Nanobody design against a DUF2536 family protein

The target is a DUF2536 family protein from Bacillales: MDFILDKIETKIEFFEAWDLAALERLIDEAVNRNKALMLDVHSIGHQSVFHPLRGGMLYTAAVHFKLKSV

The starting nanobody, numbered sequentially rather than by an antibody scheme, is: QVQLQESGGGLVQAGGSLRLSCTASGRTFSTYSMGWFRQAPGKDREFVAAIDYSDGSTDNAGSVKGRFTISRDNAKNTVYLQMNSLKPEDTAVYYCAADPGYASRNELRYLYWGQGTQVTVSS

Predicted starting complex, target first:
Amino acid sequence: MDFILDKIETKIEFFEAWDLAALERLIDEAVNRNKALMLDVHSIGHQSVFHPLRGGMLYTAAVHFKLKSV
Amino acid sequence: QVQLQESGGGLVQAGGSLRLSCTASGRTFSTYSMGWFRQAPGKDREFVAAIDYSDGSTDNAGSVKGRFTISRDNAKNTVYLQMNSLKPEDTAVYYCAADPGYASRNELRYLYWGQGTQVTVSS
Repeated sequence: MDFILDKIETKIEFFEAWDLAALERLIDEAVNRNKALMLDVHSIGHQSVFHPLRGGMLYTAAVHFKLKSV
Repeated sequence: QVQLQESGGGLVQAGGSLRLSCTASGRTFSTYSMGWFRQAPGKDREFVAAIDYSDGSTDNAGSVKGRFTISRDNAKNTVYLQMNSLKPEDTAVYYCAADPGYASRNELRYLYWGQGTQVTVSS
């Protein structure tokens, strides 16, 4: 029995963390996972938002992955 | 975004056991440290146990040490709390929490929280 996996051509993943080191690790792990799908980072959006109830910064990222060019 | 759902709560006799489960949906579960917290009526929410994403090390509150065990099954996106030798003072709503950083006893470090499950220990 042969399996043929359809290629994913594009996707967006969203991340958030209370510190930049954690956010960076989440992005790195997502990049590594998406390499197996032949997807590269097309763009990254980043925001830092002060969370007054928590009293600290929330860091967010939206990472756009696109199919790797040959 | 991670969504957490606890289950396994209920009524149990003192000296009995329960196993709580917390299932995560969304991103890769294994990249998050997980914690259990509890809140009895009229009291502050307190730390129970945590398991670290990086090496799977665990930390238990002194009040539950030797009786409660946190564990995880990354294939099922589930963290467990095995509660043995239950006492009436263990009666509380138990909350599951997740964070992409190192495990912590400080509830403010955890980004994501479940809705809670009631555990009631009768004499």

All structures and outcomes here are computed predictions, not laboratory measurements.

Round 1 tries Y53F+P100A+L111V, which is predicted to weaken binding. In the starting nanobody, Y53 hydrogen bonds to target R25, P100 rests against target A17, A22 and L26, and L111 covers target E16, A17 and W18. Each mutation trims a contacting side chain, a plausible cost, but the variant cannot be placed reliably. The starting design remains the parent.

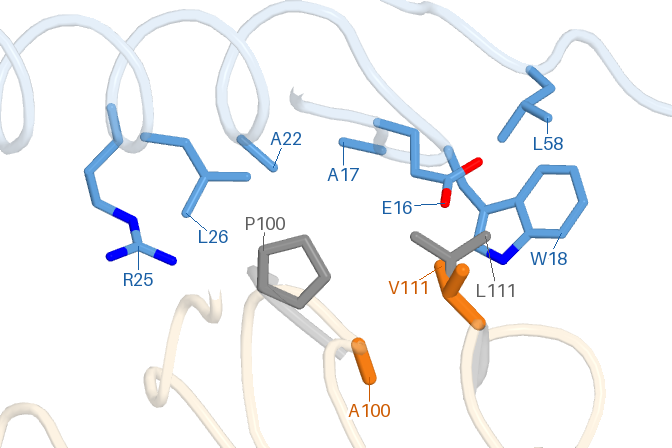
P100A and L111V overlaid on the parent's pose near target E16, A17, W18 and L26, with old side chains gray, new ones orange and target residues blue. Dashes in these pictures mark polar contacts in a single prediction; only those that persist from model to model count as bonds in the text.

In round 2, T31A+D99T+N106D is predicted to strengthen binding greatly. In CDR3, D99 only grazes target W18, whereas T99 packs against it and hydrogen bonds to it, perhaps because a neutral residue suits the indole better than a carboxylate. In CDR1, A31 meets target L26 in place of T31's contacts with target R25 and E29. Position 106 has no stable contact either way.

The pose also shifts. Binder Y53 moves its hydrogen bond from target R25 to D19, binder T28 reaches target E29, and the backbone bond to target R25 passes from binder P100 to S30. No single mutation can take the credit, and all three carry into the new parent.

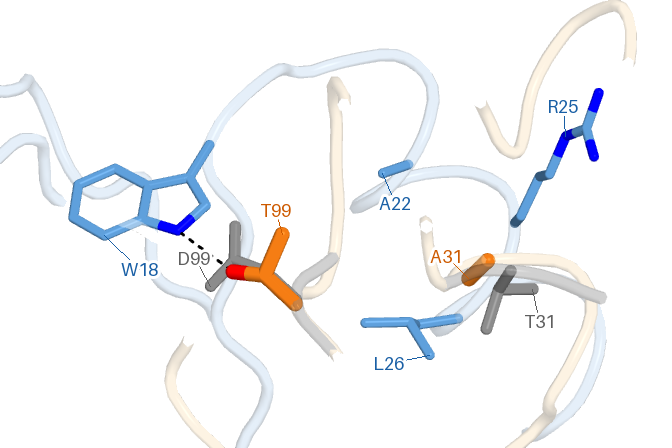
T31A and D99T near target W18, R25 and L26, with the old binder overlaid on the new pose.

Round 3 makes R27S+S30D+Y53N, and predicted affinity is far lower. The parent's R27 forms a salt bridge with target E13, its S30 backbone bonds to target R25, and its Y53, in CDR2, lies across target D19, A21, A22 and R25. Asparagine is probably too short to cover that patch, though no dependable pose confirms this. The parent stays.

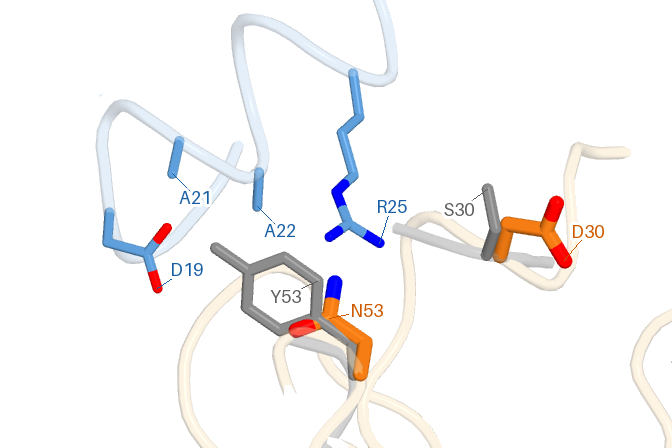
Y53N and S30D on the parent's pose, with target D19, A21, A22 and R25.

With A31L+S54N+L108F in round 4, predicted affinity falls steeply. Binder L31 reaches target E29 as well as L26, N54 loses serine's faint contact with target R25, and F108 leans on target R54 where L108 makes a backbone hydrogen bond. Binder S30 loses its bond to target R25, and binder Y53 switches from target D19 back to R25. The added packing seems a poor trade for the parent's hydrogen bonds, and the mutations are dropped.

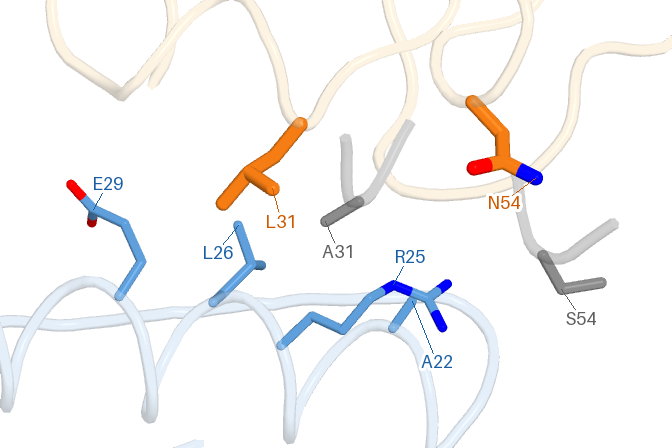
A31L and S54N beside target A22, R25, L26 and E29.

Round 5, S30D+Y102M+L111K, is predicted to weaken binding sharply. In the parent, Y102 packs against target W18 and bonds through its backbone to target D19, while L111 sits against target E16 and R54. The variant's placement is uncertain, but losing the ring or bringing lysine near target R54 could hurt, as could disturbing binder S30's bond to target R25.

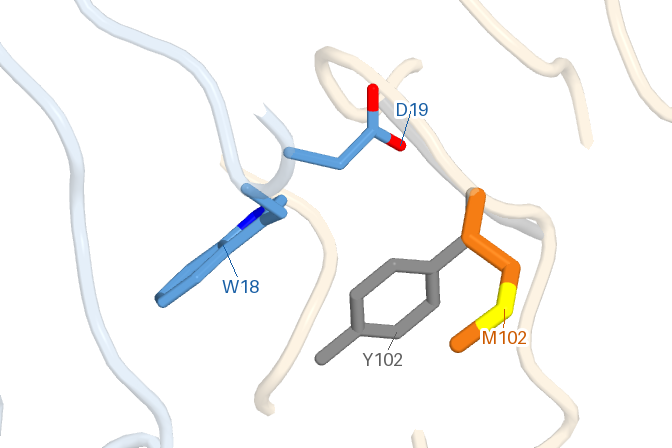
Y102M on the parent's pose, with target W18 and D19.

In round 6, T28I+S54G+Y112E leaves predicted affinity about the same. Binder I28 gives up threonine's hydrogen bond to target E29 while packing against target L26 and E29. Binder G54 skims target R25 as serine does, and E112 loses a marginal contact with target E16. The salt bridge from binder R27 to target E13 also disappears, suggesting it is dispensable or compensated. The parent is retained.

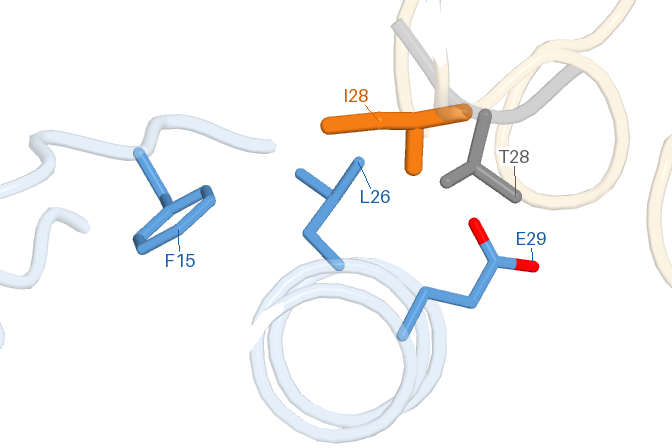
T28I beside target F15, L26 and E29.

Round 7 introduces Y32L+Y53E+Y110E, for a much lower predicted affinity. The parent's Y32 touches target L26, Y53 bonds to target D19, and the Y110 backbone bonds to target R54. No reliable pose emerges, but a glutamate at binder position 53 would put negative charge near target D19 while removing a broad ring.

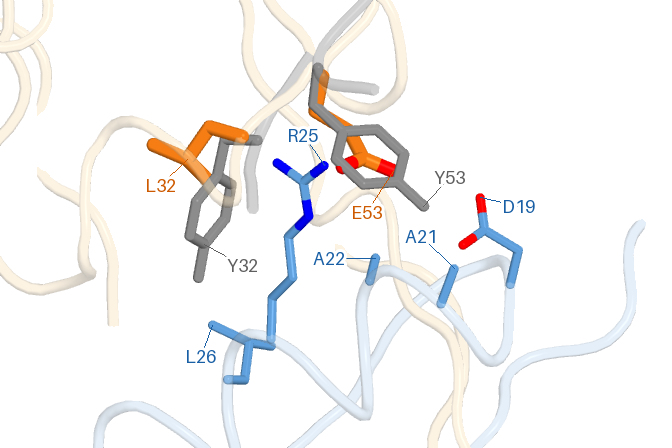
Y53E and Y32L on the parent's pose, near target D19, A22, R25 and L26.

Y53E+L108N+R109D, in round 8, is predicted to weaken binding severely. The parent's R109 lies against target W18 and hydrogen bonds to the backbone of target R54 and G55, next to binder L108's bond to R54. Aspartate lacks arginine's reach and hydrogen bond donors, although with Y53E also present and the pose unresolved, its share of the loss is unknown.

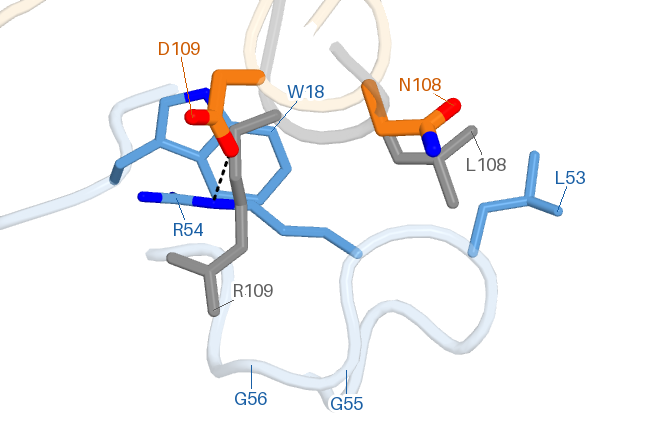
R109D and L108N with target W18, R54 and G55.

Round 9 tests R27L+S54Q+Y112K, and predicted affinity is higher. Binder L27 has no lasting contact, losing both the salt bridge to target E13 and arginine's proximity to the like-charged target R33. Binder Q54 brushes target A21 and R25, and K112 loses tyrosine's light touch on target E16. Relief of repulsion may help, but the contacts do not clearly explain the gain. This variant becomes the parent.

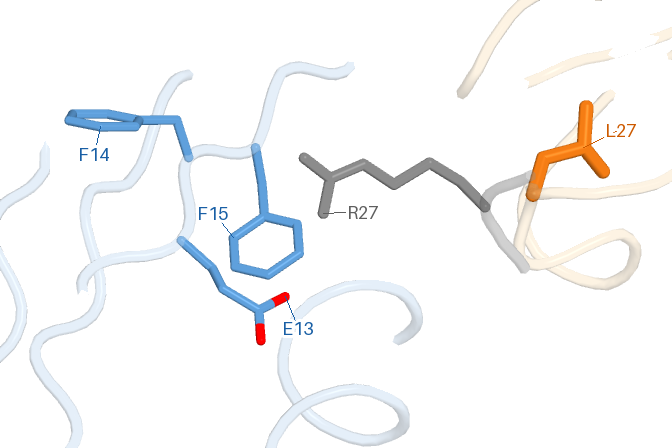
R27L with target E13, F14 and F15.

In round 10, Y53M+P100Y+L108Q lowers predicted affinity by a wide margin. The parent's P100 fits against target E16 and A17 and shares a backbone-to-backbone hydrogen bond with target W18. Tyrosine may be too bulky for so close an approach, and methionine lacks the hydroxyl that binder Y53 offers target D19. Without a trustworthy pose, the effect on binder 108's bond to target R54 is unclear.

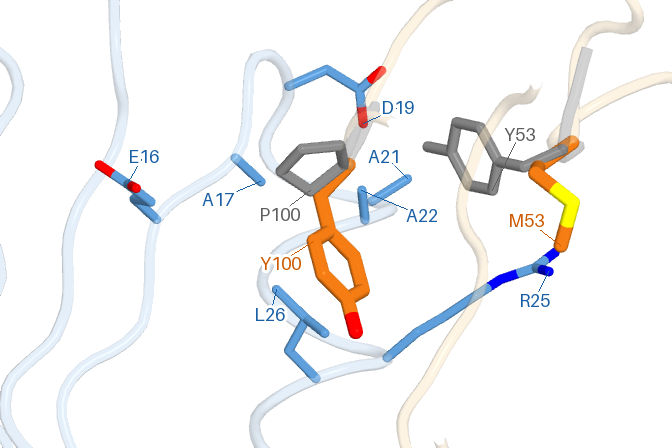
P100Y and Y53M on the parent's pose, near target E16, A17, D19 and R25.

Round 11 combines Y53V+G101A+Y102F and is predicted to weaken binding considerably. The parent's G101 lies just within reach of target W18, D19 and A22, so even a methyl group might crowd it. Phenylalanine preserves the ring that meets target W18, making valine's short reach at binder 53 a likelier cause, but the variant has no settled pose to check.

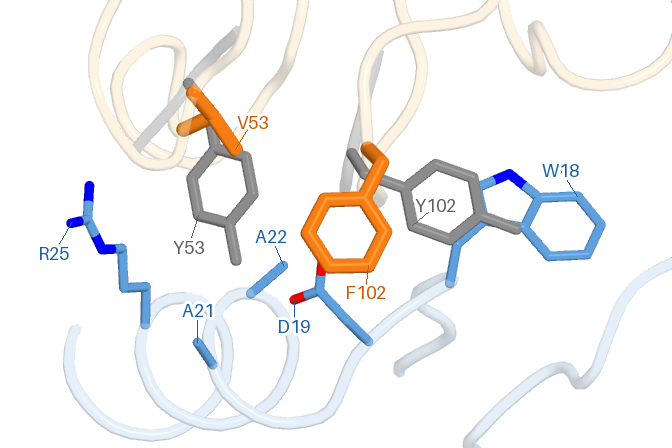
Y53V and Y102F on the parent's pose, with target W18, D19, A22 and R25.

For Y102F+L108F+R109D in round 12, predicted affinity is far below the parent's. All three sites are in the CDR3 stretch that holds target W18 and R54, and the complex becomes poorly defined even with binder Y53 intact. Losing binder R109's packing and bonds to the target backbone is a reasonable explanation, though L108F also appears in the round 4 loss.

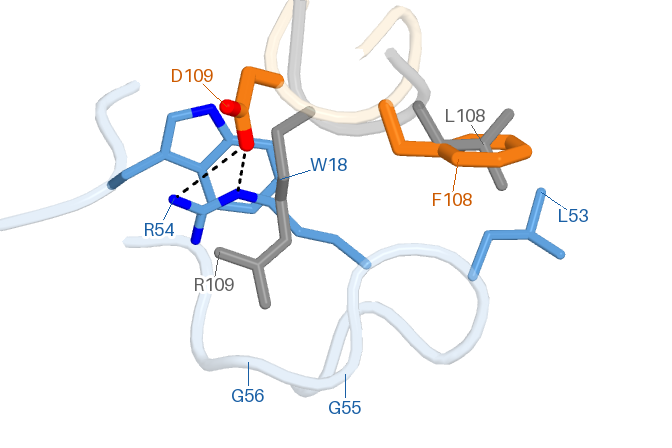
R109D and L108F with target W18, R54 and G55.

Round 13 brings Y32T+G101Q+L111M, with a large drop in predicted affinity. The parent's Y32 has only a glancing contact with target L26. More probably, glutamine does not fit where binder G101 approaches target W18 and D19, or methionine fits target E16 and R54 less well than binder L111. The modelled pose is too uncertain to decide.

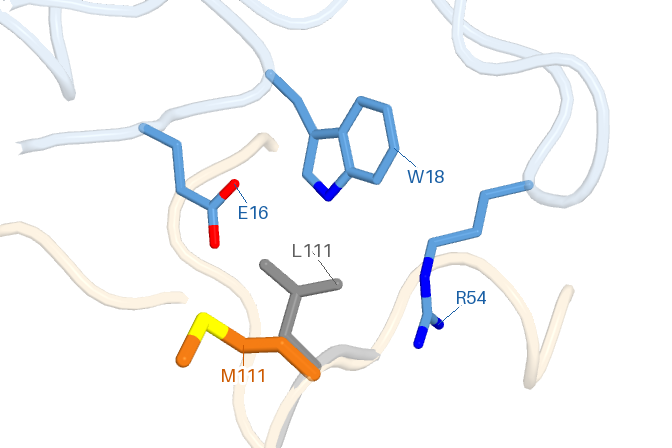
L111M on the parent's pose, beside target E16, W18 and R54.

In round 14, T28Y+Y53R+R109Y is predicted to weaken binding greatly. The parent's small T28 packs against target L26 and E29 and bonds to the latter, a fit tyrosine may spoil. Arginine at binder 53 would face target R25, and tyrosine is unlikely to reproduce binder R109's bonds to target R54 and G55. These are inferences from the parent, as the variant finds no clear placement.

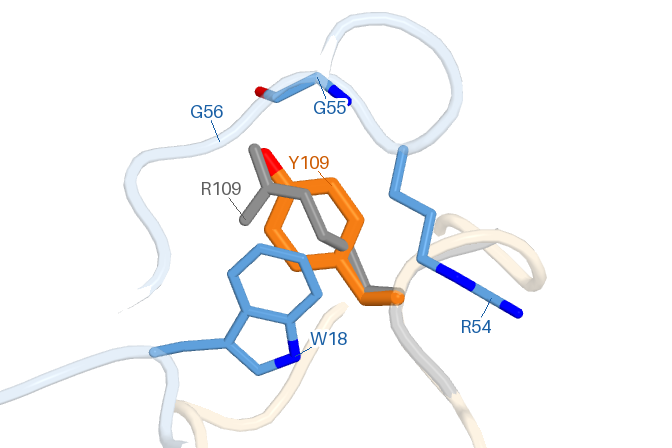
R109Y on the parent's pose, with target W18, R54, G55 and G56.

Round 15 makes S30T+G101L+Y102S, and predicted affinity is much lower. Threonine could in principle keep binder S30's backbone bond to target R25. Leucine, however, adds bulk where binder G101 passes the target, and serine removes the ring lying on target W18. Either might explain why no convincing complex is modelled.

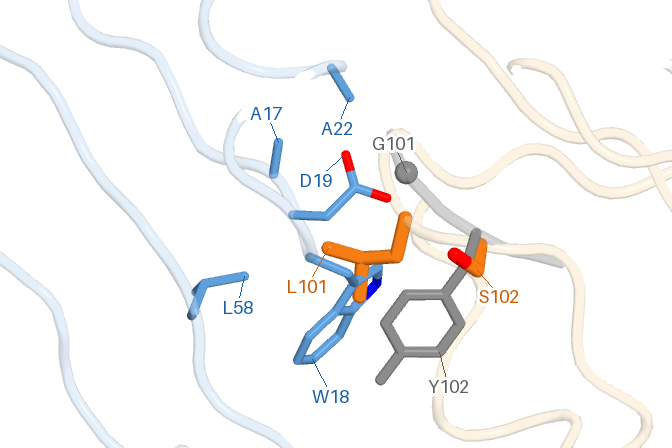
G101L and Y102S on the parent's pose, near target A17, W18, D19 and A22.

Y53W+Q54S+L108R, in round 16, is predicted to weaken binding sharply. Binder 54 merely returns to serine at the edge of the interface. Tryptophan is aromatic but may not match binder Y53's geometry at target D19 and A22, and binder R108 would bring positive charge near target R54. The new contacts cannot be assigned with confidence.

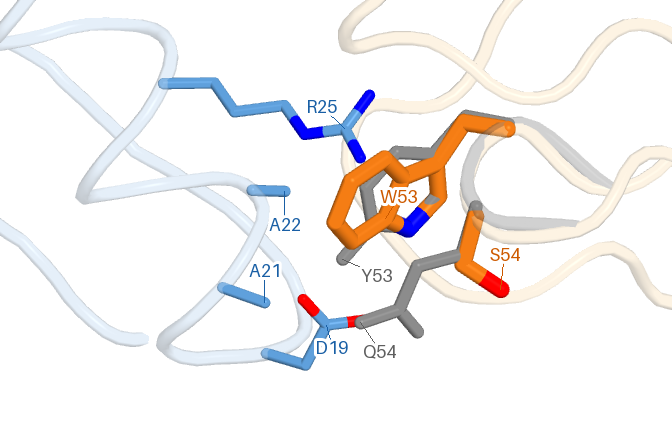
Y53W and Q54S on the parent's pose, with target D19, A21, A22 and R25.

Round 17 tries Y53F+P100D+R109E, and predicted affinity drops heavily. Phenylalanine lacks binder Y53's hydroxyl for target D19, aspartate replaces binder P100 next to the acidic target E16, and glutamate cannot donate binder R109's bonds to the target backbone. Any of these could contribute, and the pose is unreliable. The parent is kept.

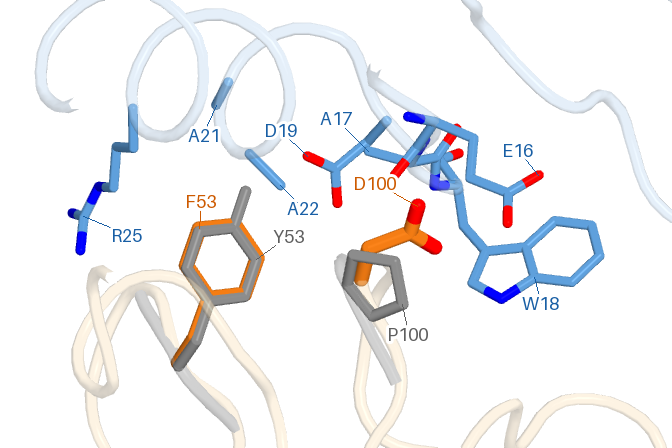
P100D and Y53F on the parent's pose, near target E16, W18, D19 and R25.

The best design is the round 9 variant, R27L+T31A+S54Q+D99T+N106D+Y112K relative to the start, with a confidently modelled interface and far higher predicted affinity: QVQLQESGGGLVQAGGSLRLSCTASGLTFSAYSMGWFRQAPGKDREFVAAIDYQDGSTDNAGSVKGRFTISRDNAKNTVYLQMNSLKPEDTAVYYCAATPGYASRDELRYLKWGQGTQVTVSS

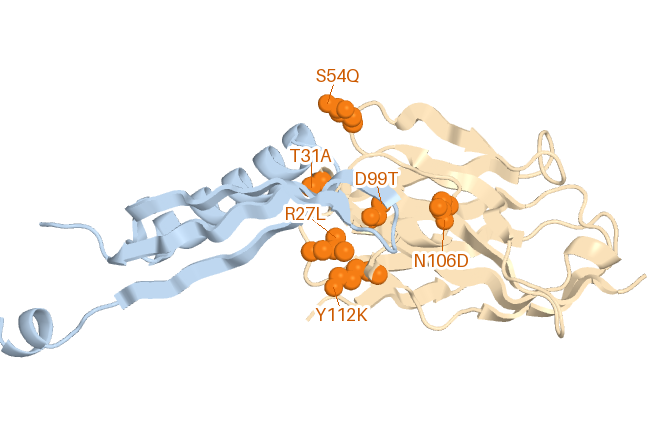
The final complex, with the target pale blue, the binder pale orange and side chains that differ from the start as orange spheres.

The predictions favor a binder whose CDR3 surrounds target W18, with a small neutral hydrogen bonding residue at 99, a compact P100 and G101, an aromatic Y102 and a long donor in R109. The backbones of binder L108 and Y110 hold target R54, and L111 supplies nonpolar packing against target E16 and R54. Along the target helix, the favored arrangement has binder Y53 bonding to target D19 and covering A21, A22 and R25, with small binder residues at 28, 30 and 31 meeting target R25, L26 and E29. Binder positions 27, 54 and 112 appear more tolerant, and 28 accepts isoleucine.

The predictions disfavor replacing binder Y53, Y102 or R109, enlarging G101, trading the backbone hydrogen bonds for bulk, and placing like charges beside target E16, D19, R25 or R54. Because mutations are always tested in combination, these preferences for individual positions remain inferences.